# Fitting a minibinder to the TLDc domain of interferon-induced protein 44

Let us begin with a proline. It sat in a loop of our target, the TLDc domain of chimpanzee interferon-induced protein 44, where the opening loop and second helix of a 74-residue minibinder gathered around it.

The target sequence: MAVTTRLTWLHEKILQNHFGGKRLSLLYKGSVHGFHNGVLLDRCCNQGPTLTVIYSEDHIIGAYAEEGYQERKYASIILFALQETKISEWKLGLYTPETLFCCDVAKYNSPTNFQIDGRNRKVIMDLKTMENLGLAQNCTISIQDYEVFRCE

The starting binder: QNYYTDEEYNAMSKSEKLYVDFMAQLKKVNDQLSDLHAKYPGSDSKYVKRQRKKLEKELRKIADKYFAEKDKLQ

Computed backbone of the complex, before any changes:
Amino acid sequence: MAVTTRLTWLHEKILQNHFGGKRLSLLYKGSVHGFHNGVLLDRCCNQGPTLTVIYSEDHIIGAYAEEGYQERKYASIILFALQETKISEWKLGLYTPETLFCCDVAKYNSPTNFQIDGRNRKVIMDLKTMENLGLAQNCTISIQDYEVFRCE
Amino acid sequence: QNYYTDEEYNAMSKSEKLYVDFMAQLKKVNDQLSDLHAKYPGSDSKYVKRQRKKLEKELRKIADKYFAEKDKLQ
């Protein structure tokens, strides 16, 4: 079954040009493959440079891992927010795929700069990260869908 | 910023406590790494390289300990 991206042609070109000009090949889409950490890791680890795009009501945000993801291994993460045609970015540090995609507390937010909580369909961010991405401090970031691309 | 109260933390399972303690340690070091990158963007100076390697070594130790402890709970 063919899976199509939610990115518009314009947004795809903007992100592609911003992150090295490489082709974006869809690896994972939450609404199709399920909002499950295991499925995400199985499809997305060991794929080389990887771009994650999260769709919310008012925002397109995401993460770029030039080194890609390998289980239990750190990757350098650059966050971005795309509003209309403008990209804001923030260099987040070193994170493993488990620390970005696997929220292992049932009831509480984990201490983190940035995390995708697929179980609760929300993005967790600290205030510093929100500020550096140009997001409002009272902004609630729900996940309508998210996608992961190989950059080749 | 407070992610949970002392009462909430004490109510967490052993696995949950291990996880949130790991994430807090990770965040403290990554805040320093992010600040280093922001202060010296693109720098390859001897000072920046040394500081980055020090912080990366600390992150490796934190993750190695966490995954080792997590595997014992399996």

Every structure and outcome here reflects how a predictive model saw the interface, and none was measured in a laboratory.

That proline was target P111. From there, binder helix 2 ran toward the target strand spanning W90 to Y95, while helix 3 lay against target R72, Y74 and L94. Each variant was made from the running best, initially the starting design, and compared with it. All changes were to the binder.

## 1. Y19->F, L26->M, H37->Y, E56->K

With Y19->F, L26->M, H37->Y and E56->K, predicted binding was essentially unchanged. Losing its hydroxyl cost binder position 19 a hydrogen bond to target Q115, though the ring rested against C103 through V105. Binder Y37 gained a hydrogen bond to target K91, perhaps compensating, while M26 and K56 kept their predecessors' partners. The starting design stayed.

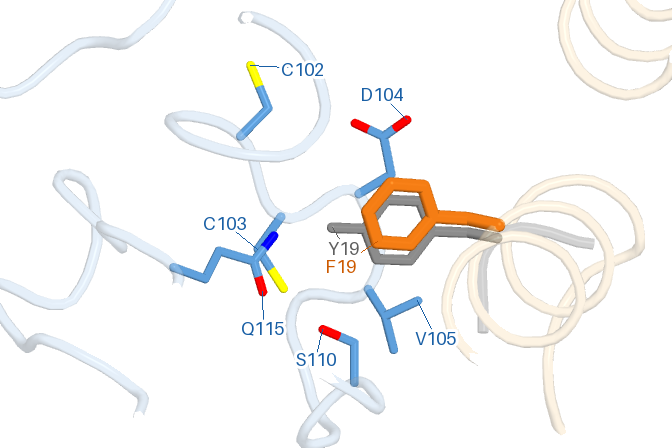
Y19->F near target D104, V105 and Q115, with the old side chain gray, the new one orange and target residues blue. Only one of the repeated predictions is pictured each time, with dashes for its possible hydrogen bonds; the text follows the consensus of the predictions, so the two can differ.

## 2. V20->M

V20->M left computed binding about level. On helix 2, valine had only grazed target P111, whereas the longer methionine reached V105, S110 and P111. Contacts with the target strand slipped farther along the helix, possibly cancelling the gain, and the change was dropped.

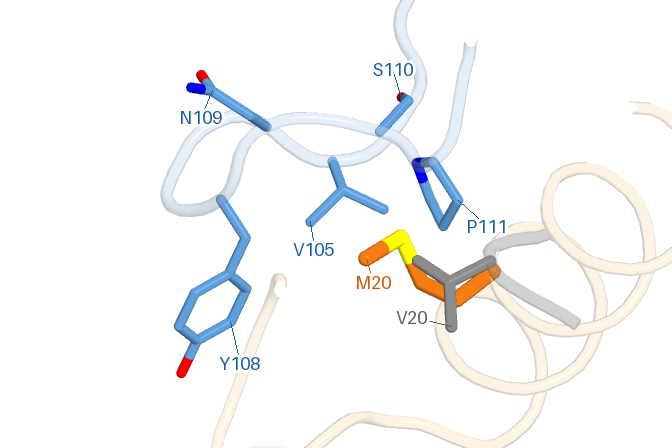
V20->M beside target V105, S110 and P111.

## 3. Y3->L, N30->Q, R60->K, D71->E

Together, Y3->L, N30->Q, R60->K and D71->E were predicted to impair binding severely, and were discarded. Binder Y3 had covered target N109 through P111, binder N30 had hydrogen-bonded to the backbone of target L94, and binder D71 had paired with target R72. The variant could not be placed reliably, so there were no new contacts to reveal which change mattered.

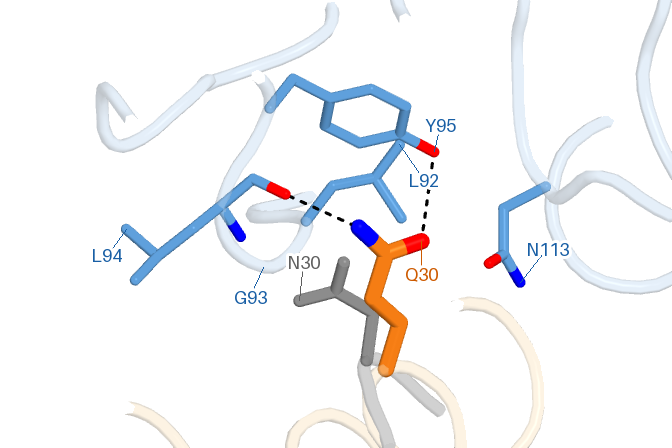
N30->Q with target G93, L94 and Y95.

## 4. F67->Y

F67->Y was predicted to improve binding, giving a new running best. On helix 3, phenylalanine had leaned against target R72 and E98. Tyrosine kept the R72 contact and hydrogen-bonded to target T96, while neighbouring binder Y66 bonded to target E98. The added hydroxyl plausibly suited this polar patch, at least in this version of the binder.

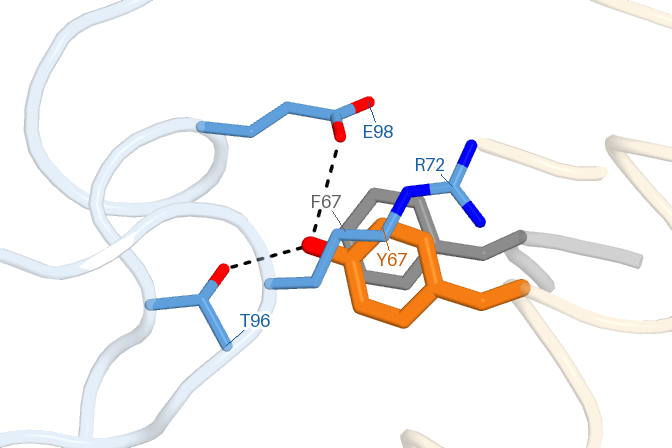
F67->Y among target R72, T96 and E98.

## 5. Y4->F, L26->Q, K27->V

After Y4->F, L26->Q and K27->V, computed binding went up, and all three were carried forward. In the binder's opening loop, F4 settled against target N109 and P111, which tyrosine had only brushed. On helix 2, Q26 hydrogen-bonded to target Y74 and T99, something leucine's side chain could not do. Binder V27 stayed against target P111 and T112 but gave up lysine's salt bridge to D126. An amide may have suited the hydroxyl-bearing neighbours of position 26, although no change was tested alone.

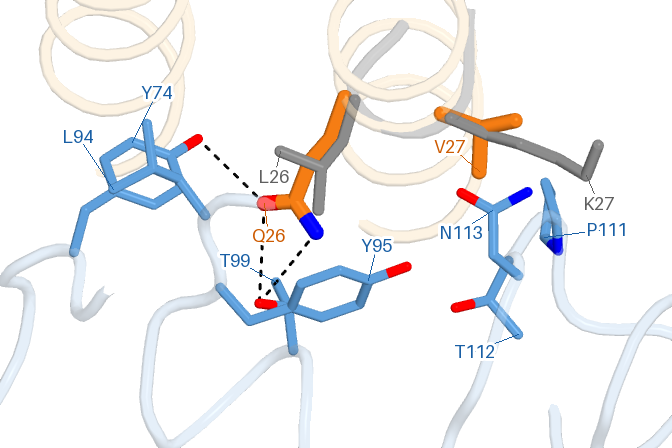
L26->Q and K27->V with target Y74, T99, P111 and T112.

## 6. F22->Q, Q26->W, R60->Y

F22->Q, Q26->W and R60->Y made little difference to predicted binding and were set aside. Binder W26 traded glutamine's hydrogen bonds for broader contact and a bond to the backbone of target L94, so this spot apparently had room for a large ring. Binder Q22 drew away from target T99, while binder Y60 moved against target Y74.

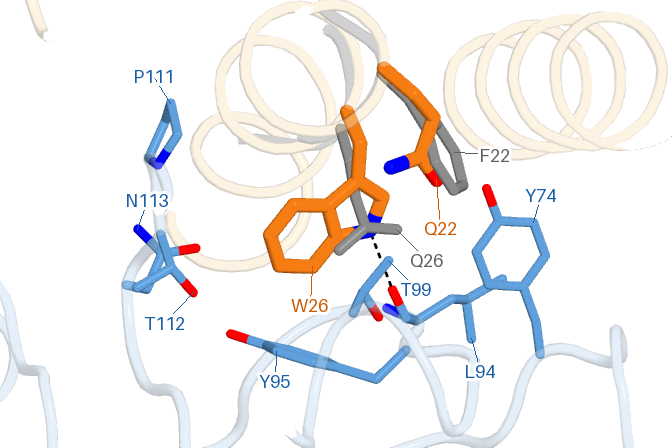
Q26->W and F22->Q near target Y74, L94 and T99.

## 7. Y19->K, D35->K, L59->V

For Y19->K, D35->K and L59->V, computed binding held roughly steady, and the running best stood. Binder K19 replaced tyrosine's hydrogen bonds with salt bridges to target E98 and D104. However, the shorter V59 lost target L94 and the backbone hydrogen bond to Y74, and binder K35 found no lasting partner. Gains and losses may have balanced.

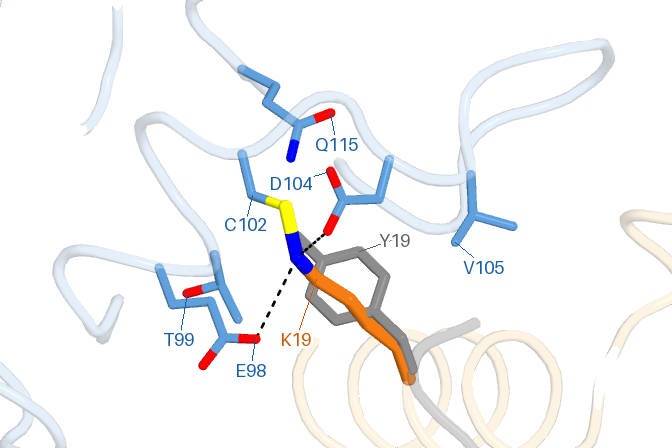
Y19->K with target E98, D104 and Q115.

## 8. R60->I

R60->I left predicted binding much the same and was not kept. Arginine and isoleucine alike only skimmed target Y74, which suggests that this helix 3 position contributed little directly.

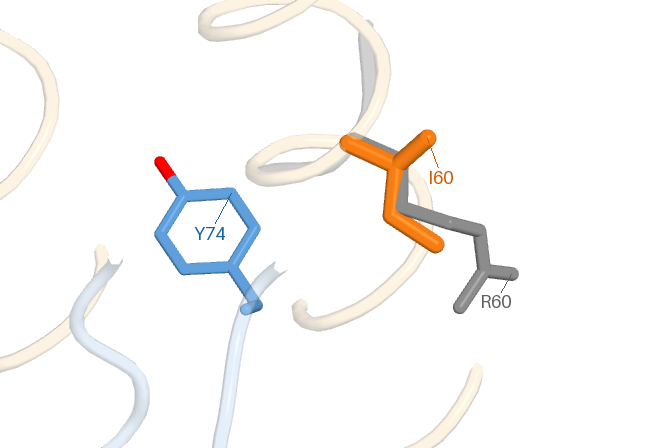
R60->I beside target Y74.

## 9. Q26->N, D31->F, Y67->F

The variant carrying Q26->N, D31->F and Y67->F showed no clear shift in computed binding, so the running best remained. The shorter binder N26 still hydrogen-bonded to target Y74 but no longer reached T99. Binder F31 lost polar links to target N113 and K128, and F67 lost its hydrogen bonds to target T96 and E98. Removing a negative charge near target D126 may have offset these losses.

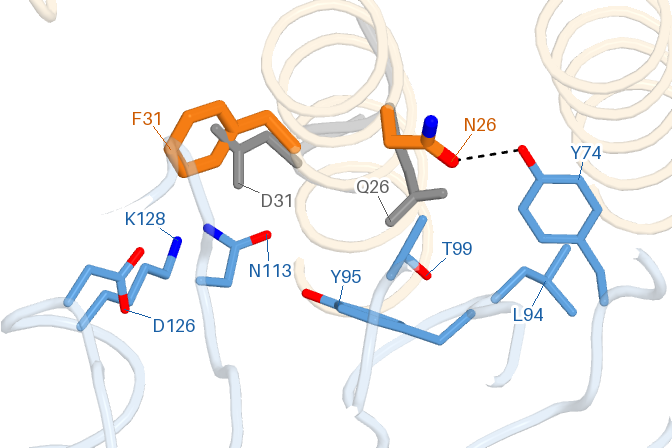
Q26->N and D31->F with target Y74, T99, N113 and D126.

## 10. Y3->K, V27->N, E56->Q, Y67->F

With Y3->K, V27->N, E56->Q and Y67->F, predicted binding was reduced, and the variant was dropped. Binder K3 let go of target P111, and positions 66 and 67 lost their hydrogen bonds to the target. Binder N27 added bonds to target N113, while Q56 stayed on target L94. Since F67 had just been tolerated in other company, thinner coverage of the proline was a reasonable suspect.

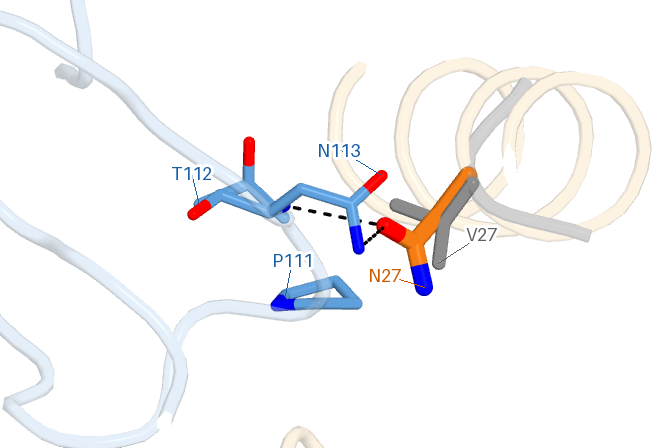
V27->N beside target P111, T112 and N113.

## 11. Q26->M, D31->N, H37->F, L55->Y

Q26->M, D31->N, H37->F and L55->Y sent computed binding down, and none was retained. Binder M26 still touched target Y74 but lacked glutamine's hydrogen bonds to it and to T99. Binder N31 kept its bond to target N113 while losing the salt bridge to K128. These polar losses may have outweighed the closer fit of binder F37 against target K91. Binder position 55 stayed off the interface.

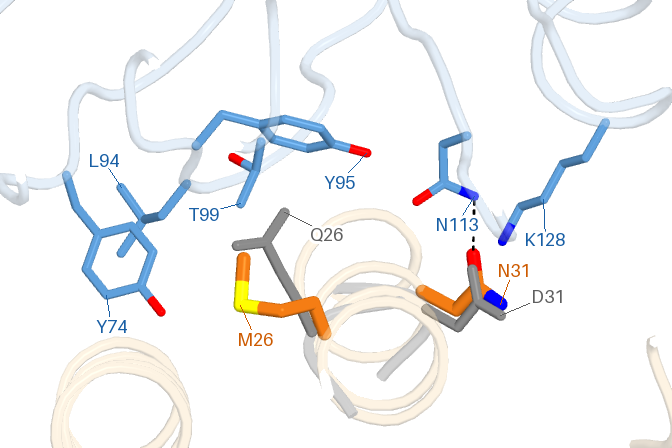
Q26->M and D31->N with target Y74, T99, N113 and K128.

## 12. H37->W, K49->I, R52->Q, R60->I

With H37->W, K49->I, R52->Q and R60->I, predicted binding was improved, and this variant became the running best. Histidine on helix 2 had scarcely reached target K91, but tryptophan lay across K91 and G93, and binder S34 gained a hydrogen bond to target K128. Glycine leaves backbone exposed, which can suit a broad, flat ring. The helix 3 changes made little or no target contact, though their contribution could not be separated from that of W37.

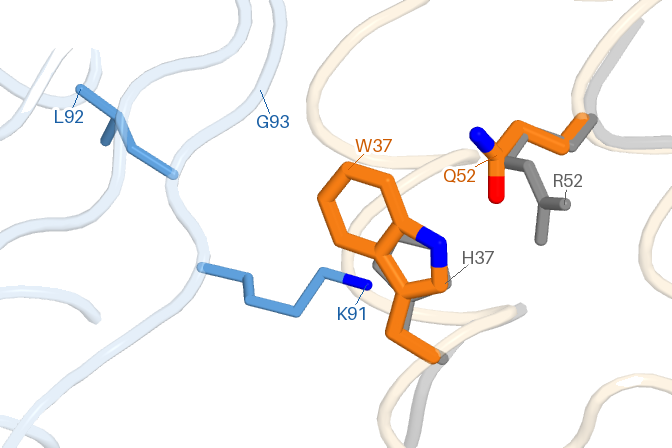
H37->W and R52->Q, shown with target K91, L92 and G93.

## 13. Y19->K, F22->W, K70->H

Y19->K, F22->W and K70->H were predicted to leave binding about where it was, and were not adopted. Binder W22 kept target T99, reached T96 and hydrogen-bonded to Y74. Against that, binder K19 retained only target V105, and H70 surrendered lysine's salt bridge to target E98, perhaps making an even trade.

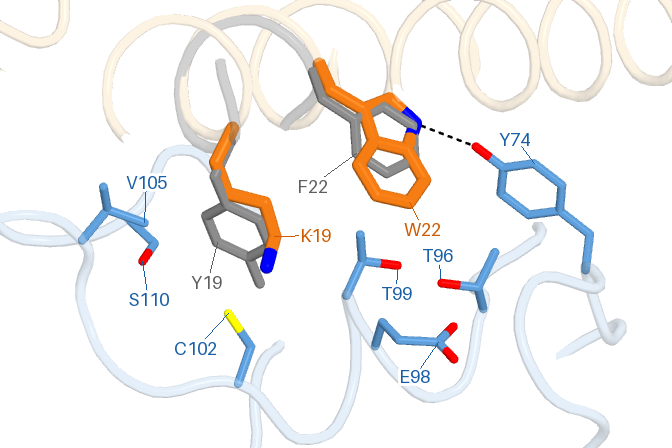
Y19->K and F22->W near target Y74, T96, T99 and V105.

## 14. Y67->Q

After Y67->Q, computed binding hardly moved, and tyrosine stayed. Glutamine lost the hydrogen bonds to target T96 and E98 and most of the contact with R72, while binder Y19 shifted toward target D104 and S110. The contacts did not explain this tolerance. Tyrosine's earlier advantage may have depended on the surrounding design.

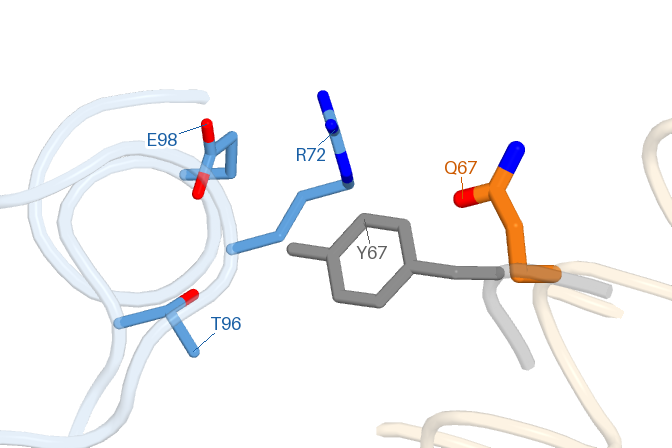
Y67->Q among target R72, T96 and E98.

## 15. F4->Y, W37->Y, Y67->F, D71->K

Combining F4->Y, W37->Y, Y67->F and D71->K left predicted binding effectively unchanged, and the running best held. Binder Y4 lost target Y108, Y37 lost target G93, F67 shed its hydrogen bonds, and the charge reversal at 71 broke the salt bridge to target R72. Binder Y3 engaged more of the proline's loop, which may have compensated.

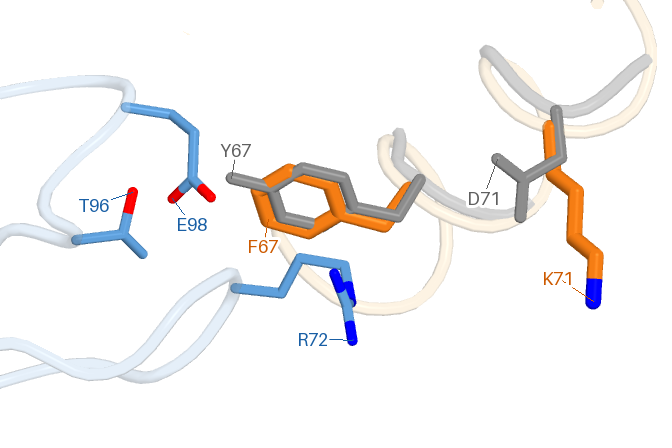
Y67->F and D71->K with target R72, T96 and E98.

## 16. A24->I, W37->Y, E58->Q, A63->G

A24->I, W37->Y, E58->Q and A63->G had no appreciable effect on computed binding and were left behind. Binder I24 touched target P111 as alanine had, and position 58 remained out of contact. Binder Y37 kept target K91 without G93, and G63 largely withdrew from target Y74. Those small losses seemed tolerable in this combination.

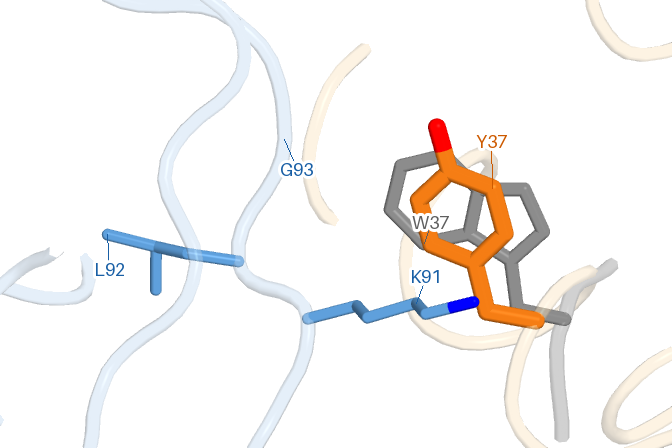
W37->Y beside target K91, L92 and G93.

## 17. Y3->L, Y19->H, N30->L, D31->L

With Y3->L, Y19->H, N30->L and D31->L, computed binding went down sharply, and the variant was rejected. No dependable arrangement of the complex emerged. Leucine side chains could not reproduce the hydrogen bonds from binder N30 and D31 to target L94 and N113. Yet binder Y3 had covered target P111 and Y19 had bonded to target E98 and Q115, so the cause remained unresolved.

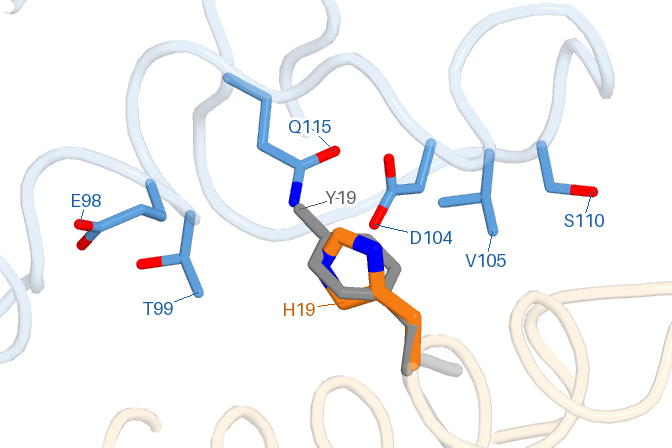
Y19->H with target E98, V105 and Q115.

## What this target wants from a binder

The overall best was variant 12, predicted to bind far better than the start. It carried Y4->F, L26->Q, K27->V, H37->W, K49->I, R52->Q, R60->I and F67->Y.

Its sequence: QNYFTDEEYNAMSKSEKLYVDFMAQQVKVNDQLSDLWAKYPGSDSKYVIRQQKKLEKELIKIADKYYAEKDKLQ

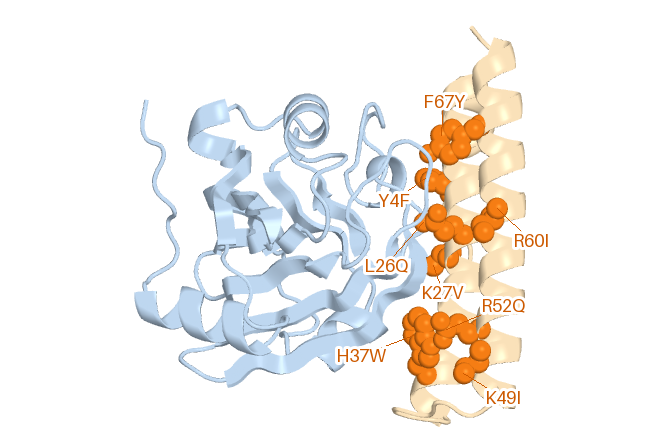
The final complex, with the target pale blue, the binder pale orange and side chains that differ from the start as orange spheres.

So let us return to the proline. The predictions favored surrounding target P111 and its loop with aromatic and nonpolar side chains, supplied by binder Y3, F4, M23, A24 and V27. They also favored designs retaining binder N30, whose short amide met the target strand at L94. Both severe losses replaced Y3 and N30 together, so the cautious course is to avoid disturbing either.

At binder position 26, between target Y74 and T99, the predictions appeared to favor a hydrogen-bonding side chain. Glutamine was kept, asparagine and tryptophan were tolerated, and designs with leucine or methionine fell behind their glutamine counterparts, always amid other changes. At position 37, a large aromatic ring over target K91 accompanied a gain, with tyrosine a workable substitute for tryptophan.

On helix 3, binder L59 and A63 lay against target Y74, while Y66, Y67, K70 and D71 offered polar partners to target R72, T96 and E98. Tyrosine at 67 helped early but was later replaceable, and positions 19, 22 and 60 accepted varied chemistry. Extra contacts alone often brought no predicted gain. What the predictions favored was a covered proline, hydrogen bonds from the middle of helix 2, and a broad ring against the target strand.